# Side-chain replacements in a minibinder against a DUF370 protein

The target was a DUF370 domain-containing protein from Bacillota.

Target sequence: MFLHLGGDVIIPKEQVIAIIDMQSAKKAENNKEFIDQAENEELIFEITKKSKAKSFIVTSNNVFFSPISSLTLKKRSEENLGIE

Starting minibinder: QEHFNGPGITFRELPGLLEVTITDENGEEQTLPLKFANKKLLSKFLRILKKKYLKVAKKVSDEELKYLSAAIFMSSLLDFIRESRAEKAKKLQ

Predicted complex (target, then binder):
């Protein structure tokens, strides 16, 4: 089963650890420290630019910056019925 | 279930989801949904988090630990990635 993160990026759902919202005002400070360190270690895959990201997705391999909201990605990850 | 509660960090189990609430250095709480399709990955992350949290807990007061919990959590996410990549690299060699 796969999760579409935006653009042409599709990953196995089983690799996803967390889908974290970047758009919450309070989350920006905690997320910034994580993101700075992940950038320093070259773990970031930018589907979109950091400034335009609505979510970041932590996997067992890396972090994705996605233009898709964390709410939308959570709904996609919970779908058991495939696309009609 | 390997999750735990402590100063500045609490877990709440929901159907298909594990919520964590963490406290930052300003005392503000952030609630994050943890979505793990793979139960083994969740258990691995929670062990990494617990180990790091308890290591800090031995060196600071409970009050200090409360305000460090968000940083410990985020650092544990990075440690999880680092360990997972190192494990994959060893298997490929």
């Amino acid at each position: 089963m796969f999760l579409h993160l935006g653009g042409d990026v599709i990953i196995p759902k089983e690799q996803v650890i967390a889908i974290i919202d970047m758009q919450s005002a309070k989350k920006a400070e905690n997320n910034k420290e994580f993101i700075d360190q992940a950038e320093n270690e070259e773990l970031i895959f930018e589907i979109t630019k950091k400034s335009k990201a609505k979510s970041f997705i932590v996997t067992s391999n890396n972090v994705f910056f996605s233009p898709i909201s964390s709410l939308t990605l959570k709904k996609r990850s919970e779908e058991n019925l495939g696309i009609e | 279930q390997e999750h735990f509660n402590g100063p500045g960090i609490t877990f709440r189990e929901l159907p298909g989801l594990l919520e964590v609430t963490i406290t930052d250095e300003n005392g503000e709480e952030q609630t994050l949904p943890l979505k793990f399709a793979n139960k083994k990955l969740l258990s691995k992350f929670l062990r990494i988090l617990k180990k790091k949290y308890l290591k800090v807990a031995k060196k600071v007061s409970d009050e200090e630990l409360k305000y460090l919990s968000a940083a410990i959590f985020m650092s544990s996410l990075l440690d999880f990635i680092r360990e997972s990549r190192a494990e994959k690299a060893k298997k490929l060699q």

All structures and binding effects described here were computed, and none was measured.

## Strand 3 and helix 2

The first replacement evaluated was K35V, and the result was predicted to bind more tightly than the starting design. In binder strand 3, K35 had made a backbone hydrogen bond with target I17. Valine kept that bond and also lay against target I19, while binder L41 gained contact with target S60. A branched, nonpolar residue that favors strands probably suited this pairing with a hydrophobic target strand. K35V became the reference, the design on which the next variant was built and against which it was judged.

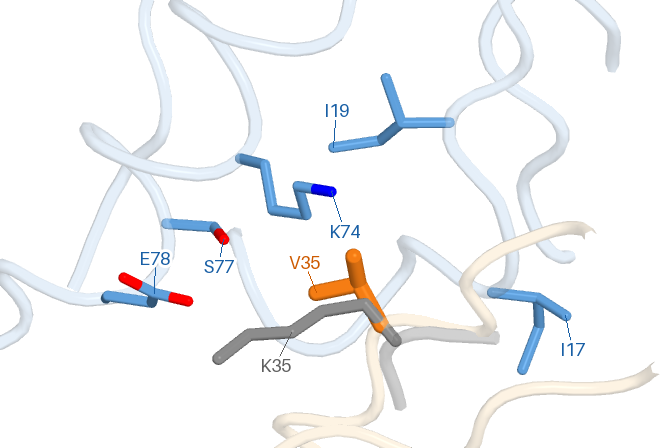
K35V, with the old side chain in gray, the new one in orange, and target I17, I19, K74, S77 and E78 in blue. Only one of the repeated predictions is pictured each time, with dashes for its possible hydrogen bonds; the text follows the consensus of the predictions, so the two can differ.

R85F amounted to a large downgrade in predicted binding. From binder helix 2, R85 had rested against target L43 and N61 and formed a hydrogen bond to the N61 backbone. With phenylalanine, the binder could not be placed reliably on the target. The ring cannot donate that bond, which may have been part of the cost. R85 was retained.

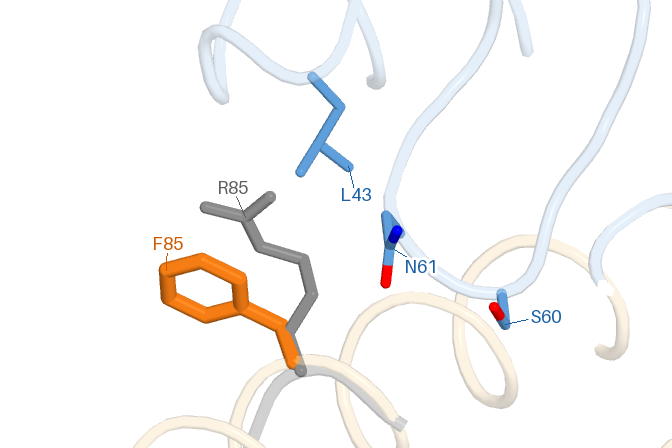
R85F beside target L43, S60 and N61.

The L34F variant was predicted to bind about as well as the reference. L34, in binder strand 3, had only grazed target I17 and A18, and the larger phenylalanine met both more fully. However, the backbone hydrogen bond between binder V35 and target I17 disappeared. Better packing may have been offset by poorer strand pairing, and the replacement was not kept.

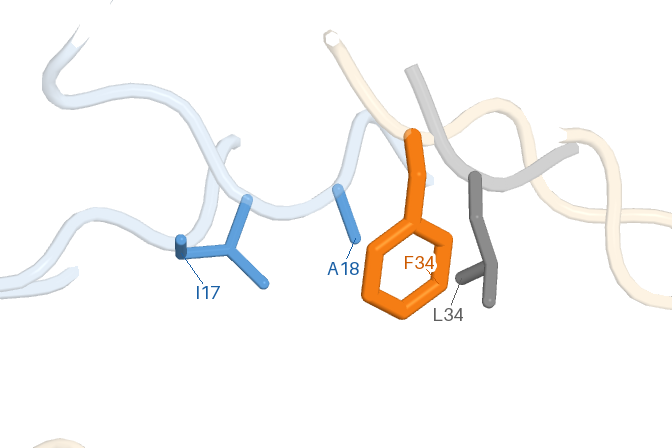
L34F beside target I17 and A18.

Predicted affinity after R85D was sharply reduced, and the reference stood. No dependable model of the complex emerged. Aspartate is short and acidic, lacking both arginine's reach toward target L43 and its ability to donate a hydrogen bond to the backbone of target N61. Together with R85F, this suggested that the helix 2 site needed length and a polar, bond-donating tip.

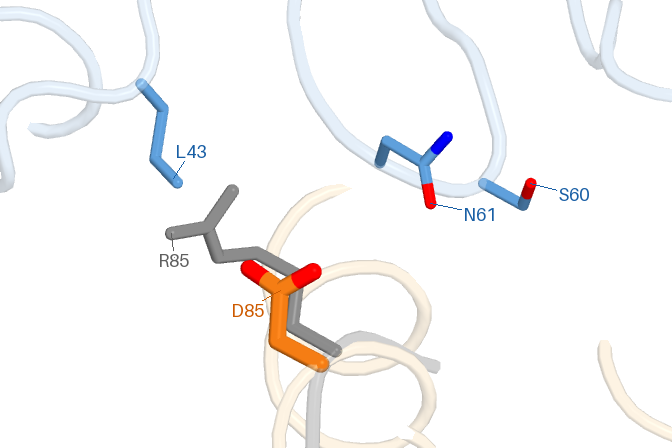
R85D with target L43, S60 and N61.

## The strands and the loop after strand 3

As for L17V, the binder ended up with about the same predicted affinity. L17, in binder strand 2, had brushed target K74, and valine made similarly faint contact with target K74 and E78. Elsewhere, binder F45 came against target I17, without evident benefit. So light a contact at position 17 apparently tolerated a smaller side chain. Leucine stayed.

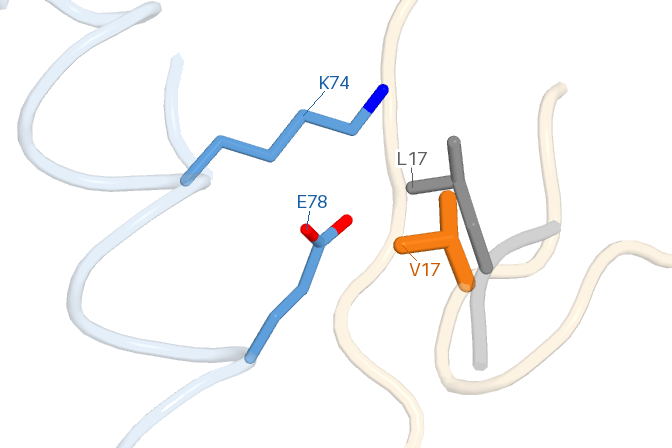
L17V near target K74 and E78.

Next came N38Y, which gave a far looser predicted binder than the reference. N38 sat in the binder loop after strand 3, against target E14. The tyrosine variant had no trustworthy bound arrangement, so its contacts could not be read. A large ring may have been hard to accommodate there, or the loop may have depended on asparagine for its shape. The variant was dropped.

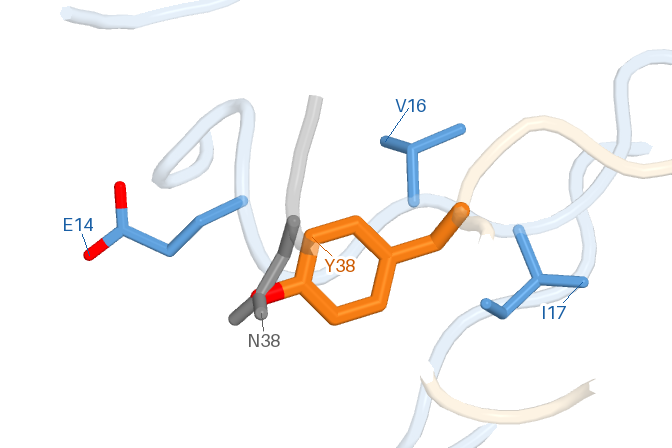
N38Y laid onto the earlier design's pose, with target E14, V16 and I17.

L32V counted as a large upgrade to predicted binding. At this position in binder strand 3, both leucine and valine lay against target I20, and the differences appeared nearby. Binder P33 gained a backbone hydrogen bond and packing with target I19, and binder Q30 reached target S24. The shorter, strand-favoring valine plausibly let the two strands settle together and extend their pairing. The reference became L32V/K35V.

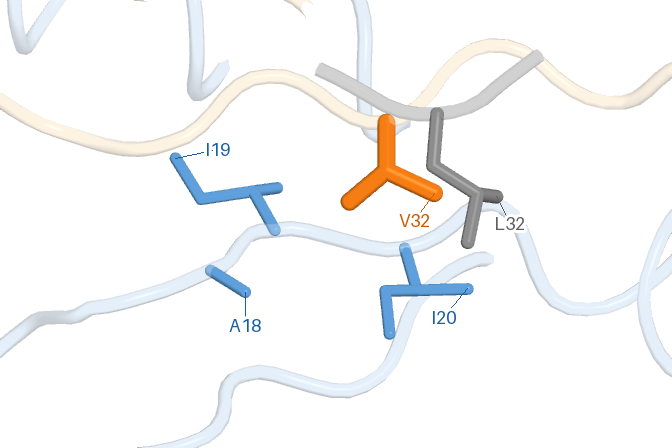
L32V alongside target A18, I19 and I20.

## Helix 2, strand 2 and the flanking loops

The L77K variant was modelled as binding far worse and was set aside. L77, in binder helix 2, had nestled against target F34 and V58. With lysine, the binder's position became uncertain. Burying a charge among these nonpolar side chains would mean giving up its surrounding water for little return, a likely reason for the loss.

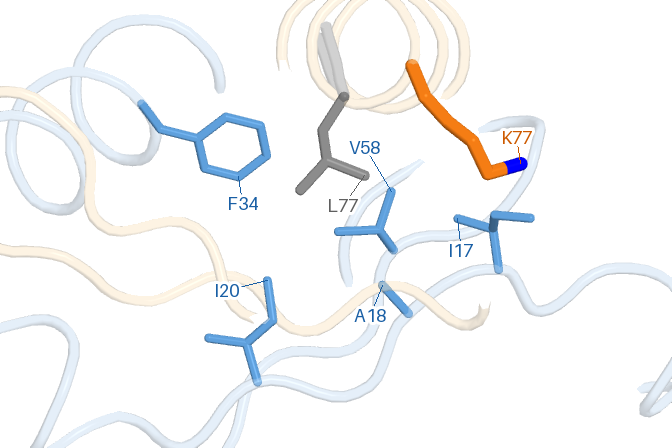
L77K laid onto the earlier design's pose, with target I17, A18, I20, F34 and V58.

Computed affinity after D24T was essentially unchanged. Aspartate and threonine both leaned on target A28 from binder strand 2. Alanine offers only a small methyl group, and the contact seemed indifferent to whether its partner was charged. D24 remained in the reference.

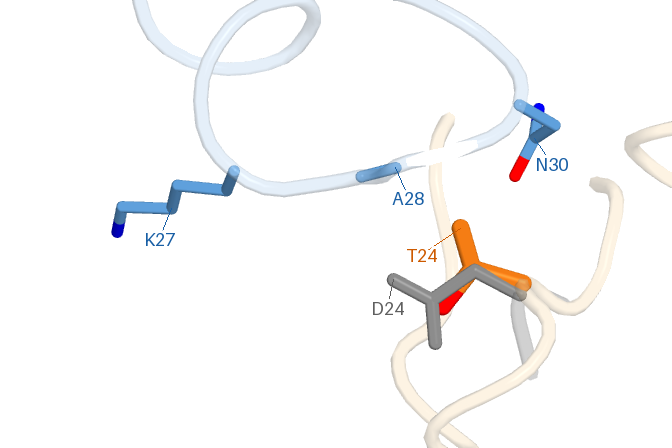
D24T near target K27, A28 and N30.

With L77S, the binder ended up binding worse in the prediction. Serine in helix 2 still touched target V58 but no longer reached target F34, and binder N38 lost its hydrogen bond to the backbone of target E14. New hydrogen bonds joined binder E25 to target N30 and binder K88 to target N61, and binder L41 met target I17. These gains apparently could not make up for the losses, including an underfilled hydrophobic site. L77 was kept.

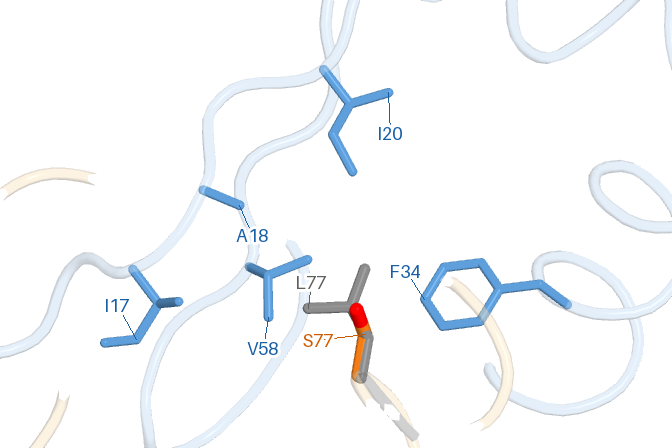
L77S with target I17, A18, I20, F34 and V58.

When P15F was evaluated, the resulting binder was predicted to be much weaker than the reference. P15, in a binder loop, had made only glancing contact with target L81, and the variant yielded no reliable complex. That faint contact did not explain so large a loss, although the ring's bulk or a change in loop shape might have contributed. The replacement was discarded.

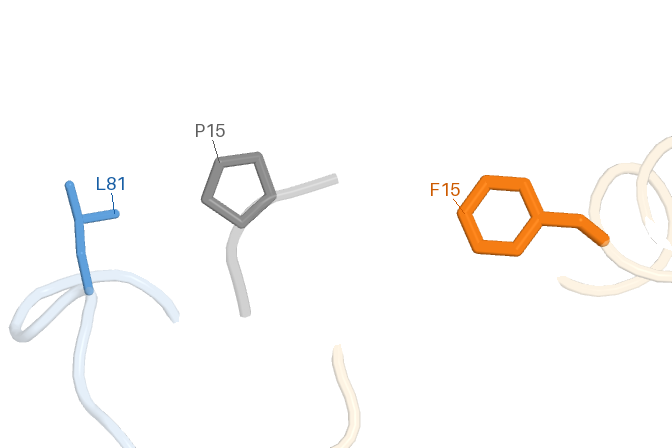
P15F laid onto the earlier design's pose, with target L81.

K88M was a neutral replacement for predicted binding. K88, in binder helix 2, had just reached target N61, and methionine made no consistent contact with the target. The lysine therefore seemed to contribute little, unlike binder R85 about one turn earlier. The reference did not change.

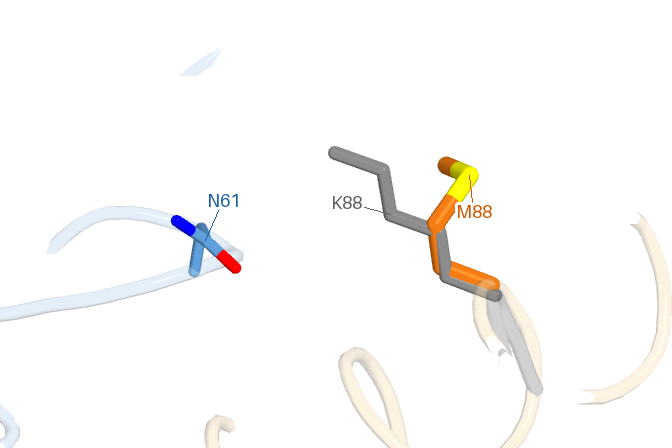
K88M near target N61.

The L17I variant was expected to bind about as well as the reference. In this background, L17 of binder strand 2 lay against target K74, whereas isoleucine lay against target E78, one turn along the same helix. One contact appeared to stand in for the other. Like valine, isoleucine was tolerated but not carried forward.

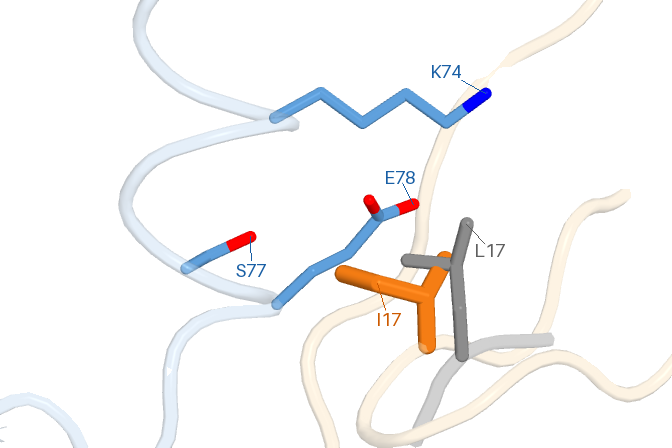
L17I beside target K74, S77 and E78.

Modelled affinity after L77Y fell steeply, and the variant was rejected. Leucine in binder helix 2 had fitted against target F34 and V58, but tyrosine left the binding arrangement unresolved. Its ring and hydroxyl were probably too bulky or too polar for the site. Read with the lysine and serine variants, this pointed to a need for a nonpolar side chain of moderate size.

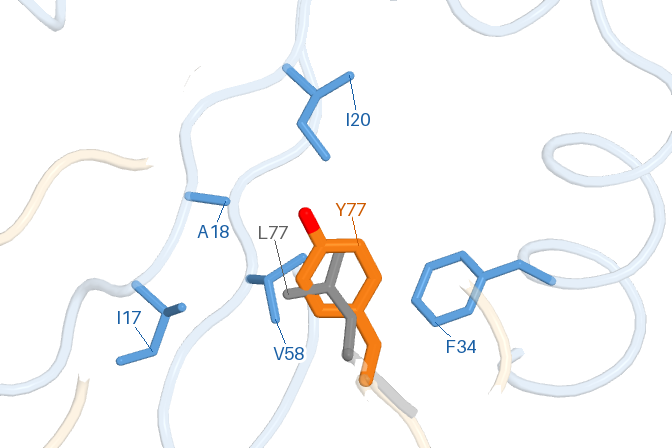
L77Y laid onto the earlier design's pose, with target I17, A18, I20, F34 and V58.

As for E25K, predicted binding ended up about where it had been. Both side chains only skimmed target E29 from a binder loop. In the starting design, binder E25 had also been near the like-charged target E33, yet reversing the charge brought no clear gain, perhaps because water screened charges at this edge of the interface. E25 stayed.

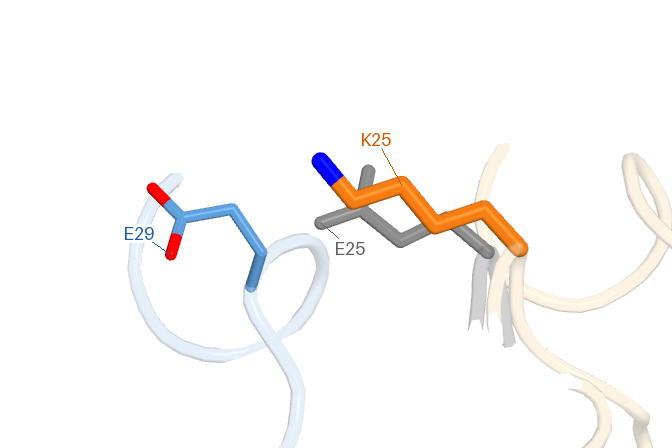
E25K near target E29.

## Strand 3, the loops and helix 2

The replacement under evaluation was then P33Y, and it produced a tighter predicted binder than the reference. In binder strand 3, tyrosine preserved proline's backbone hydrogen bond with target I19 and its contact with target K74, while trading packing against target I19 for target L71. The salt bridge from binder E19 to target K74 was lost. The ring's reach across the target helix may have outweighed this, and removing proline may also have eased the strand's geometry. The reference became L32V/P33Y/K35V.

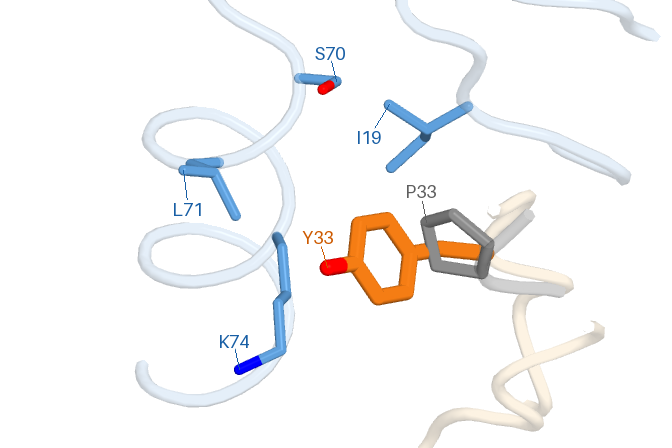
P33Y with target I19, S70, L71 and K74.

A37L represented a downgrade to computed binding and was not adopted. In the binder loop after strand 3, alanine and leucine both touched target K13 and E14, and binder Y33 gained contact with target S70. The contacts did not account for the decline. Possibly the larger side chain strained a loop that already sat close to the target.

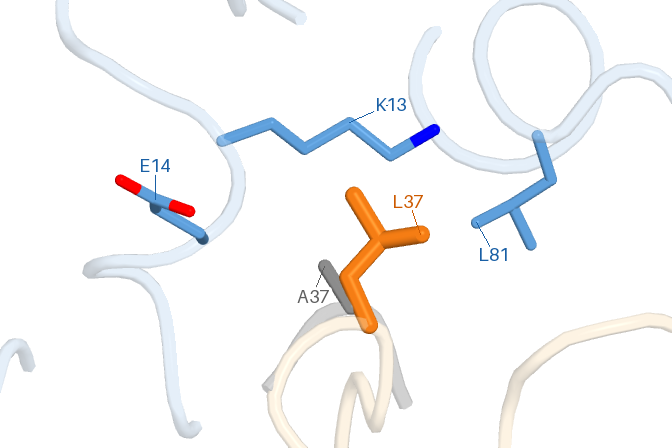
A37L with target K13, E14 and L81.

The S84N variant bound about as well as the reference in the prediction. From binder helix 2, asparagine kept serine's contact with target S60 and added a hydrogen bond to its backbone. Meanwhile, neighboring binder R85 lost a hydrogen bond to target N61. The two changes may have cancelled, and S84 was retained.

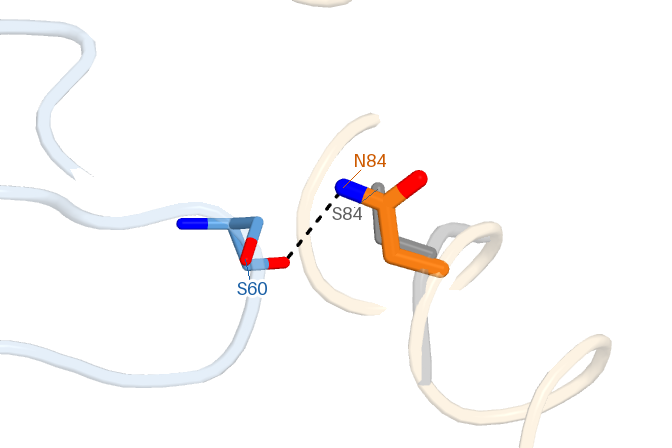
S84N beside target S60.

Expected affinity after P15I was about the same, and the reference was left as it was. Proline in this binder loop had lightly touched target E78 and L81, while isoleucine brushed only E78. Proline itself thus seemed dispensable, suggesting that the loss with P15F arose from something particular to phenylalanine, such as its size or shape.

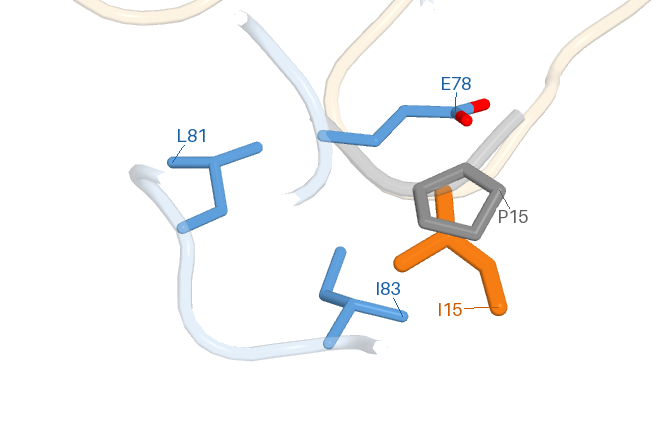
P15I near target E78, L81 and I83.

## The whole interface

The best design was L32V/P33Y/K35V, with all its replacements in strand 3. It was predicted to bind far better than the starting design, and its interface was modelled with confidence.

Final sequence: QEHFNGPGITFRELPGLLEVTITDENGEEQTVYLVFANKKLLSKFLRILKKKYLKVAKKVSDEELKYLSAAIFMSSLLDFIRESRAEKAKKLQ

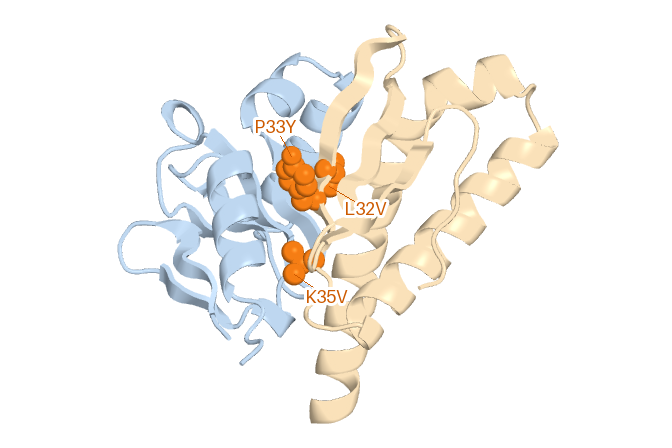
The final complex, with the target in pale blue, the binder in pale orange, and side chains that differ from the start as orange spheres.

The predictions favored a binder that paired strand 3 with the target strand from I17 to I20, through backbone hydrogen bonds from binder positions 33 and 35. Compact, branched nonpolar residues suited this pairing, with binder V32 against target I20 and binder V35 against target K13, V16 and I19. At binder position 33, a tyrosine reaching target L71 and K74 was preferred to proline.

Helix 2 supplied the other main surface. Binder M74, L77, L78, F80 and I81 covered a hydrophobic patch that included target I17, I20, F34, L43, F56 and V58, and binder R82 formed a salt bridge with target E41. Of these, only position 77 was varied, and the predictions favored leucine over charged, small polar or large aromatic alternatives. At binder position 85 they favored arginine, which could both lie along target L43 and hydrogen-bond to target N61.

The predictions argued against replacing binder L77 or R85 with the residues tried, adding bulk at binder loop positions 37 and 38, or placing phenylalanine at position 15. Binder positions 17, 24, 25, 34, 84 and 88 tolerated their replacements without a clear predicted gain, even where a new contact formed.